Designing a nanobody against a DUF1566 domain-containing protein

The target was a DUF1566 domain-containing protein from Nitrogeniibacter aestuarii: MRRSKKQGRQALSEASCVGERSVKWLQMVGVLLCAPLTPLMGHAGDAEGAVGCKAGAGAEQSEPRAFGRYVLHGAIVFDQDTQLTWQRCSVGQRWDNARGCVGDVRFFSFDEAQEQGGGQWRVPTKEELGSLVDQARVEAKRTPTIDPVAFPNLDKINYGYWSSTPSDASQGWYVGFNAGDLEFSHRYRGYLFAVRLVCGEP

The starting nanobody, numbered sequentially rather than by an antibody scheme, was: QVQLQESGGGLVQAGGSLRLSCAASGSDFEEANAGWYRQAPGKQREFVAISFREYTSYAGSVKGRFTISRDNAKNTVYLQMNSLEPEDTAVYYCNVLDLSGEYWGQGTQVTVSA

Computed backbone of the complex, before any changes:
Amino acid sequence: MRRSKKQGRQALSEASCVGERSVKWLQMVGVLLCAPLTPLMGHAGDAEGAVGCKAGAGAEQSEPRAFGRYVLHGAIVFDQDTQLTWQRCSVGQRWDNARGCVGDVRFFSFDEAQEQGGGQWRVPTKEELGSLVDQARVEAKRTPTIDPVAFPNLDKINYGYWSSTPSDASQGWYVGFNAGDLEFSHRYRGYLFAVRLVCGEP
Amino acid sequence: QVQLQESGGGLVQAGGSLRLSCAASGSDFEEANAGWYRQAPGKQREFVAISFREYTSYAGSVKGRFTISRDNAKNTVYLQMNSLEPEDTAVYYCNVLDLSGEYWGQGTQVTVSA
């Protein structure tokens, strides 16, 4: 529908909150918003009714924390607006509970980028990647134009991220999180940009 | 603002070598994607090779034959083309993408005769 995978807006399982946001939200809406929570919390192997992503042992022991539209859970973040779960670090970095994303961001051509997924983690479509553009930051002309609490420690200069969506034989779609108004654009496949992995159905 | 000066094209026999150079003035070159694309008559422009910091990437058709390198002190990117084949005949375009935008050279002709 809407979202291609959309299927009934996830209405089937809502996690809605009363009191403590994350917890009560999860309980109230069943699993609509719980999709990945719990399994909704992006989270493979958890409760059913959500398209879950494995968070790893350390993340399983962390309490989810709501932050605006995002539910932060260690190395991963659930986006309540899209029902997708994202790795908080760019490919090349690793999550550290005390410091966030540590290490250098790695950069890839479009074709190399498509090889970076693994397990349930995949390269996002242009629409999914574009959904991470923070419109308030765009309007305020703040760089990066992605939520820096949910997605910390981006490269200080190269804010480009490849999607999985080809534009034509020579170009692919990407999102530059330093752009003013643009969510996504197309670039020649040879450009070297970063990758952020996503889990959940498009 | 950013100006690209290409050199090194020409006519060469199959099996031969050429070295292309592209000097970029006005660019924050150290932090730029810099590289080469090519276009044969009647075809789409296609990726050849690119450099960003210590990273490089090549089109499959040129791996092992072409080598990209950069000299940040001279704001210059190079393409060493070895074992040239007639299929490599094209106009080669220098390409730079930095934070201020995407820039293209005017192109230099490479012709590989059988």

All structures and effects on binding described here were computed, not measured in a laboratory.

1. The first variant was F52R/L97E. Binder F52, in CDR2, lay against target F107, N158 and L192, while L97, in CDR3, met target Y191 and F193. The variant was predicted to outperform the starting design and became the reference. In a shifted pose, R52 contacted target F107, Y159 and L192 and hydrogen-bonded to the L192 backbone. E97 formed a salt bridge with target R187 and a hydrogen bond with Y191. These polar partnerships may explain the gain, though neither mutation was tested alone.

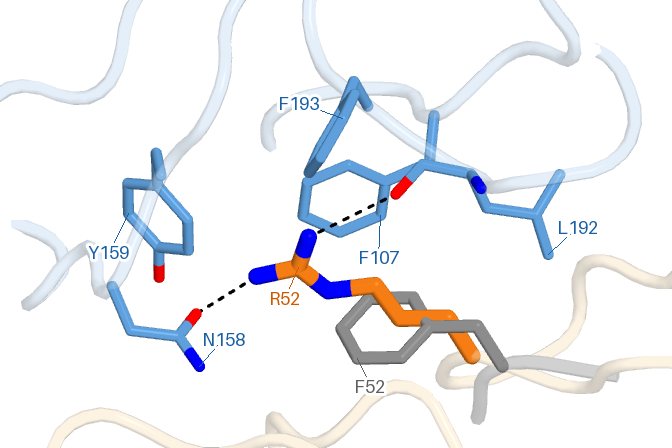
F52R near target F107, N158, Y159 and L192, with the old side chain gray, the new one orange and target residues blue. Throughout, dashed lines are the polar contacts of just the one model drawn; the text goes by what most predictions agree on, which may be fewer bonds.

2. R52Q/N95D replaced the new arginine and CDR3's N95, which only grazed target Y191. Affinity was estimated to be far lower than that of the reference, which was kept. The complex could not be modelled reliably. Glutamine's shorter reach or an added negative charge near binder E97 might have been responsible.

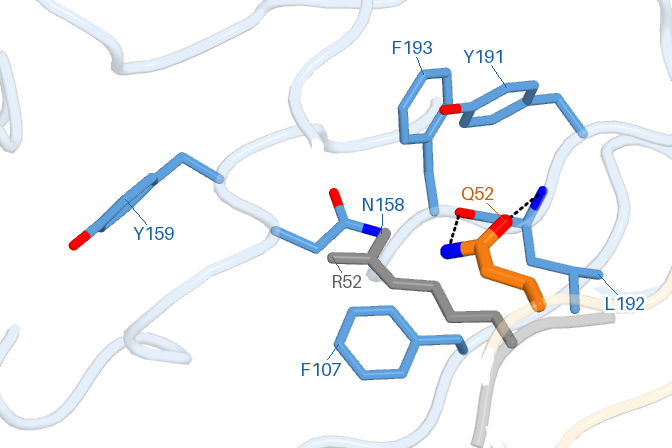
R52Q near target F107, N158, Y159 and L192.

3. In R53Y/L99Y, the original residues touched target F107 (CDR2's R53) and I157 and N158 (CDR3's L99). The binder ended up with about the same predicted affinity, so neither mutation was retained. Y53 stayed on F107 and hydrogen-bonded to N158, while Y99 touched only N158. The pose moved and binder S57 lost target G190 and L192, so gains and losses may have cancelled.

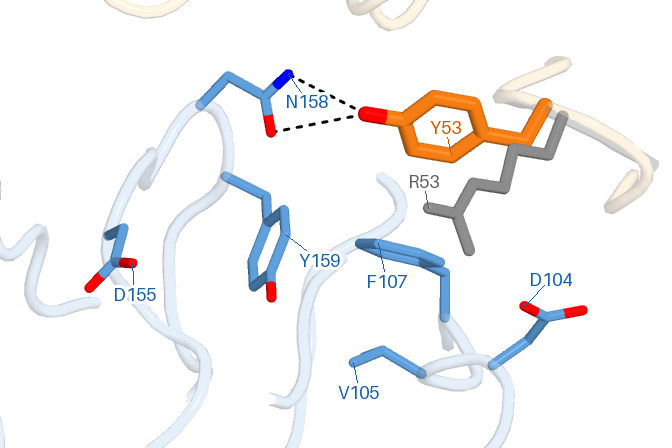
R53Y near target D104, F107, D155 and N158.

4. R52F/D98T restored phenylalanine where arginine met target F107, Y159 and L192, and changed CDR3's D98, which had no stable contact. The variant was predicted to perform like the reference, which stayed. In a shifted pose, F52 met target F107 and N158 without the L192 backbone bond, and T98 remained unengaged. This hinted that L97E had supplied much of the first gain.

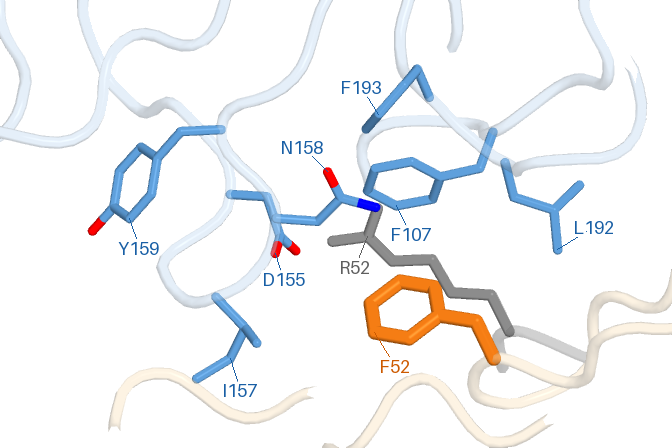
R52F near target F107, N158, Y159 and L192.

5. D28I/E102M removed two binder acids: D28 in CDR1, without a stable contact, and E102 in CDR3, salt-bridged to target R187. Estimated affinity was higher, and this became the reference. I28 remained unengaged, M102 rested against target Y191, and binder F47 reached target Y188. Nonpolar contact with the tyrosines may have outweighed the salt bridge, since exposed ion pairs often contribute little.

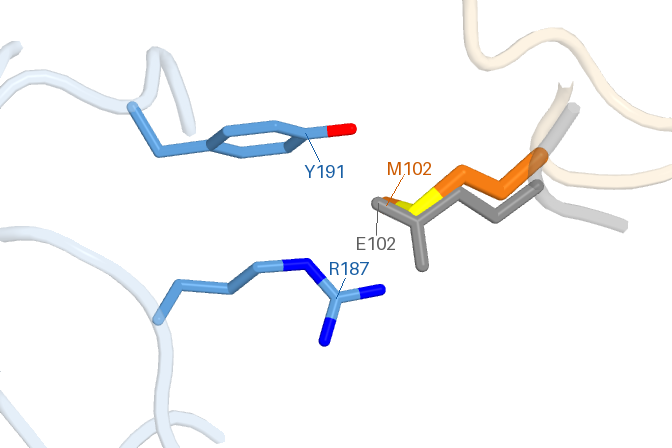
E102M beside target R187 and Y191.

6. E30R/N33I altered CDR1, where E30 had no lasting contact and N33 touched target Y191 and L192, hydrogen-bonding to the latter's backbone. The binder ended up binding better in the prediction, and both mutations were carried forward. R30 found no steady partner, but I33 and binder E97 now met target I157. Binder Y37 gained a hydrogen bond to target Y188 as binder R45 lost one, and E97 lost its salt bridge to target R187. Covering the hydrophobic I157 plausibly helped, although the charge reversal could also have contributed.

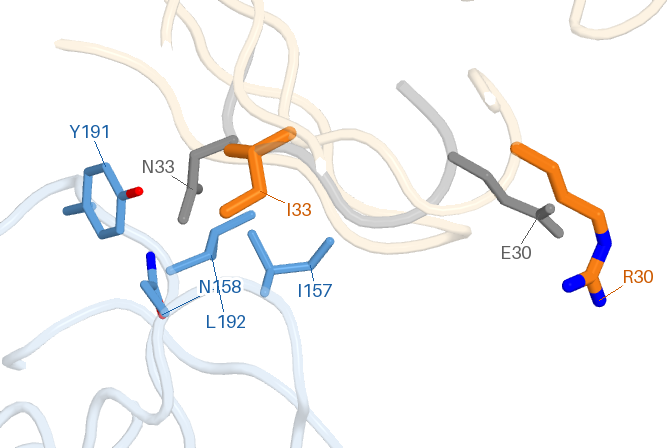
N33I and E30R, with target I157, N158, Y191 and L192.

7. I33V/D98E changed binder I33, which rested on target I157, and D98, which now brushed it. Predicted performance was comparable, and the reference was unchanged. V33 met target Y191 instead, and E98 stayed marginal. Binder E31 reached I157 but approached the like-charged target D155. Position 33 apparently tolerated either small branched side chain.

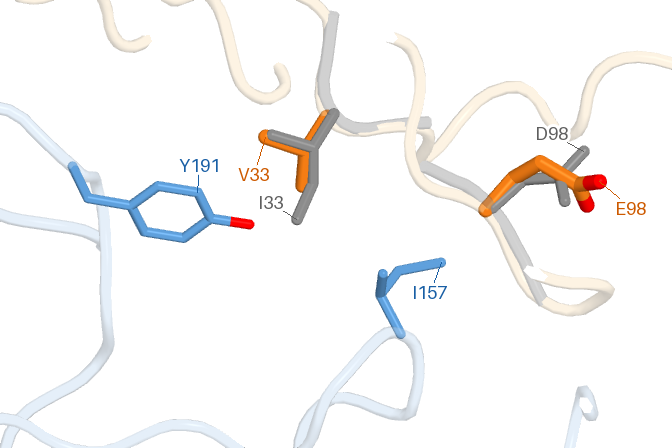
I33V and D98E near target I157 and Y191, with the old binder laid onto the new pose.

8. R52K/T56S modified CDR2. In the reference, R52 contacted target F107 and L192, bonded to the L192 backbone and now paired with D155; T56 skimmed L192. Estimated affinity was far lower, and the variant was dropped. K52 kept F107 and D155 but lost L192, while S56 remained peripheral. Binder E97 lost target I157 and its bond to Y191. Positive charge alone seemed unable to replace arginine's broad hydrogen-bonding group, though T56S was not separately assessed.

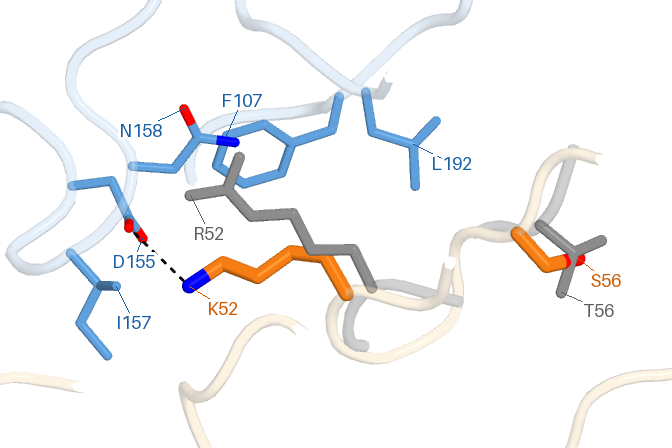
R52K and T56S near target F107, D155 and L192.

9. I33F/D98W put aromatics in place of binder I33 and D98, which touched target I157 firmly and faintly, respectively. Modelled binding ended up much worse, and the reference stayed. F33 spread across target F107, I157, N158 and L192, and W98 met I157. However, binder R52 lost L192 and R53 lost F107, suggesting that the added bulk displaced CDR2.

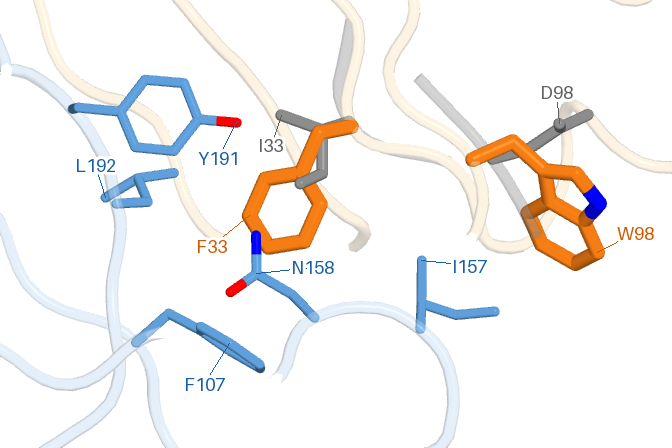
I33F and D98W near target F107, I157, N158 and L192.

10. R52Y/S57W replaced the binder arginine spanning target F107, D155 and L192, along with CDR2's S57, which touched target G190 and L192 and bonded to the G190 backbone. The variant was predicted to underperform the reference badly and was discarded. No dependable binding geometry emerged. Tryptophan may have been too large for a position so close to the target's backbone.

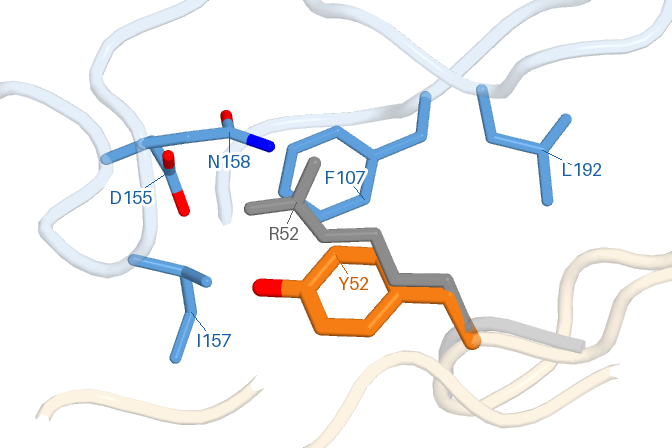
R52Y near target F107, D155 and L192, with the variant laid onto the earlier design's pose.

11. R52Y/E97M combined the same arginine replacement with a change at binder E97, which touched target I157 and hydrogen-bonded to N158 and Y191. Estimated affinity was lower, so the reference was kept. Y52 met target F107 and N158 and hydrogen-bonded to D155, but lost L192. M97 only grazed I157 and Y191, and could not reproduce glutamate's hydrogen bonds. Either loss could have mattered. The milder decline suggested that S57W had added to the previous one.

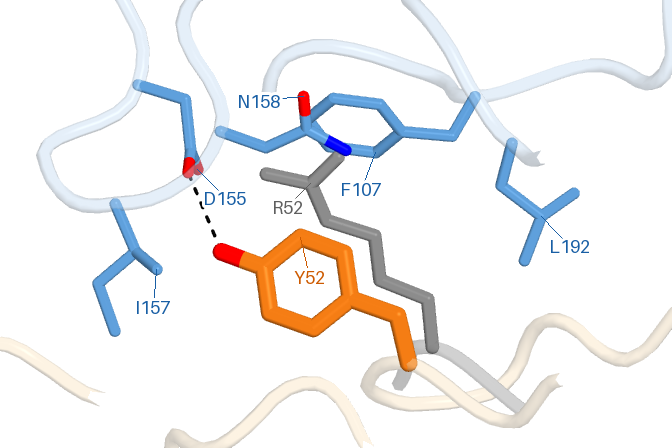
R52Y beside target F107, D155, N158 and L192.

12. For I50L/L99W, CDR2's I50 had rested on target Y191 and L192, and CDR3's L99 on K156 and I157. Predicted binding ended up about as before, and neither mutation was adopted. L50 preserved the same contacts, as suited a similarly sized hydrophobe, whereas W99 made only glancing ones. A new salt bridge between binder R30 and target D104 may have offset this.

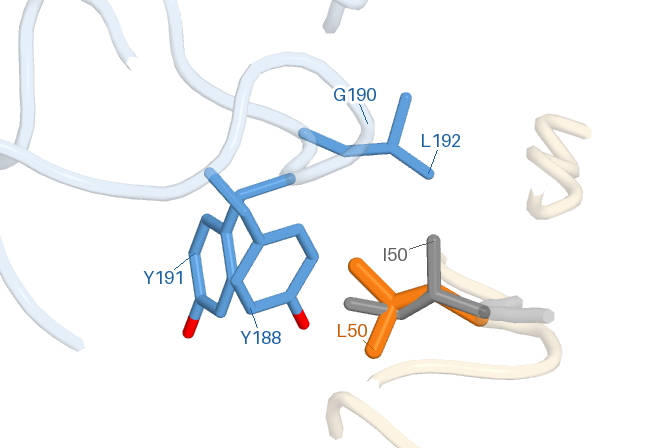
I50L near target Y188, G190, Y191 and L192.

13. T56Q/S57P changed binder T56, at the edge of target L192, and S57, bonded to the target's G190 backbone. The variant was predicted to fall far below the reference and was set aside. Its placement on the target was uncertain. Proline has neither a hydroxyl nor a backbone NH to donate a hydrogen bond, and may also have distorted CDR2.

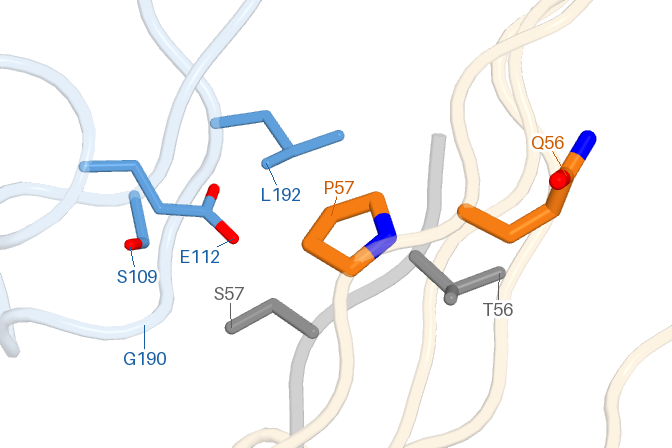
S57P and T56Q near target S109, E112, G190 and L192.

14. I50W/E97Y replaced both binder I50, against target Y191 and L192, and E97, bonded to N158 and Y191. Affinity was estimated to be much lower, leaving the reference in place. The model offered no trustworthy arrangement to inspect. Large rings might have crowded the area around Y191.

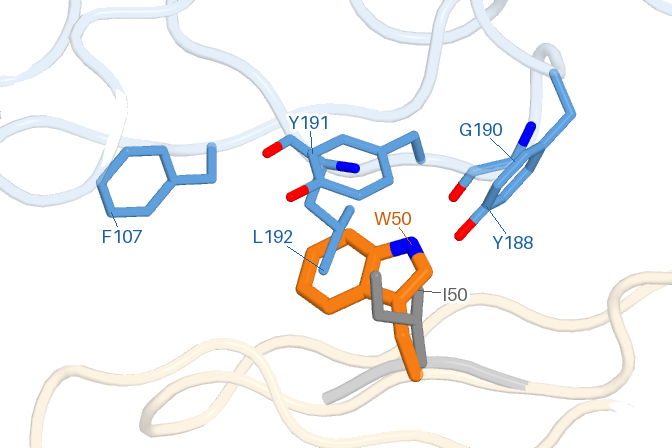
I50W near target G190, Y191 and L192, with the variant laid onto the earlier design's pose.

15. R52D/R53F removed both CDR2 arginines. R52 paired with target D155, while R53 touched F107, paired with D104 and bonded to the V105 backbone. The binder ended up with far weaker predicted binding, and the variant was not kept. No convincing complex was obtained. Losing these salt bridges and placing an acid near D155 was probably unfavorable.

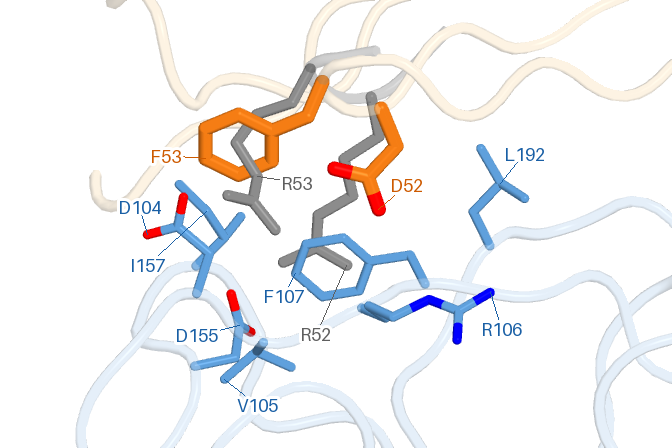
R53F and R52D near target D104, V105, F107 and D155, with the variant laid onto the earlier design's pose.

The best design was variant 6, carrying D28I/E30R/N33I/F52R/L97E/E102M. It was predicted to bind far better than the start, with a confidently modelled interface: QVQLQESGGGLVQAGGSLRLSCAASGSIFREAIAGWYRQAPGKQREFVAISRREYTSYAGSVKGRFTISRDNAKNTVYLQMNSLEPEDTAVYYCNVEDLSGMYWGQGTQVTVSA

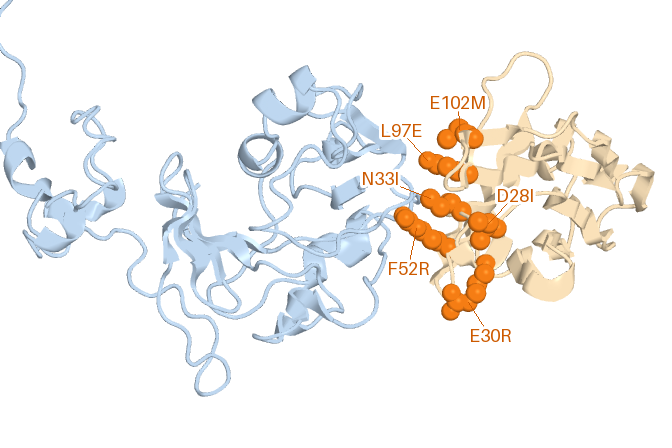
The final complex, with the target pale blue, the binder pale orange and side chains that differ from the start as orange spheres.

Against this largely loop-built site, the predictions favored compact hydrophobes alongside well-placed polar groups. Binder positions 33 and 50 suited aliphatic side chains: isoleucine or valine near target I157 and Y191, and isoleucine or leucine on Y191 and L192. Binder L99 also covered target I157, while framework Y37 and F47 met target Y188.

The favored polar residues were arginines at binder positions 52 and 53, facing target D155 and D104 and flanking F107 with binder Y55; serine at 57, against the target's G190 backbone; and glutamate at 97, bonding to target N158 and Y191. Phenylalanine at 52 and tyrosine at 53 were tolerated in an earlier reference.

The predictions argued against large aromatics at binder positions 33, 50, 57 and 97, proline at 57, methionine at 97, and lysine, glutamine, tyrosine or aspartate at 52. Because mutations always came in pairs, each preference remained an inference.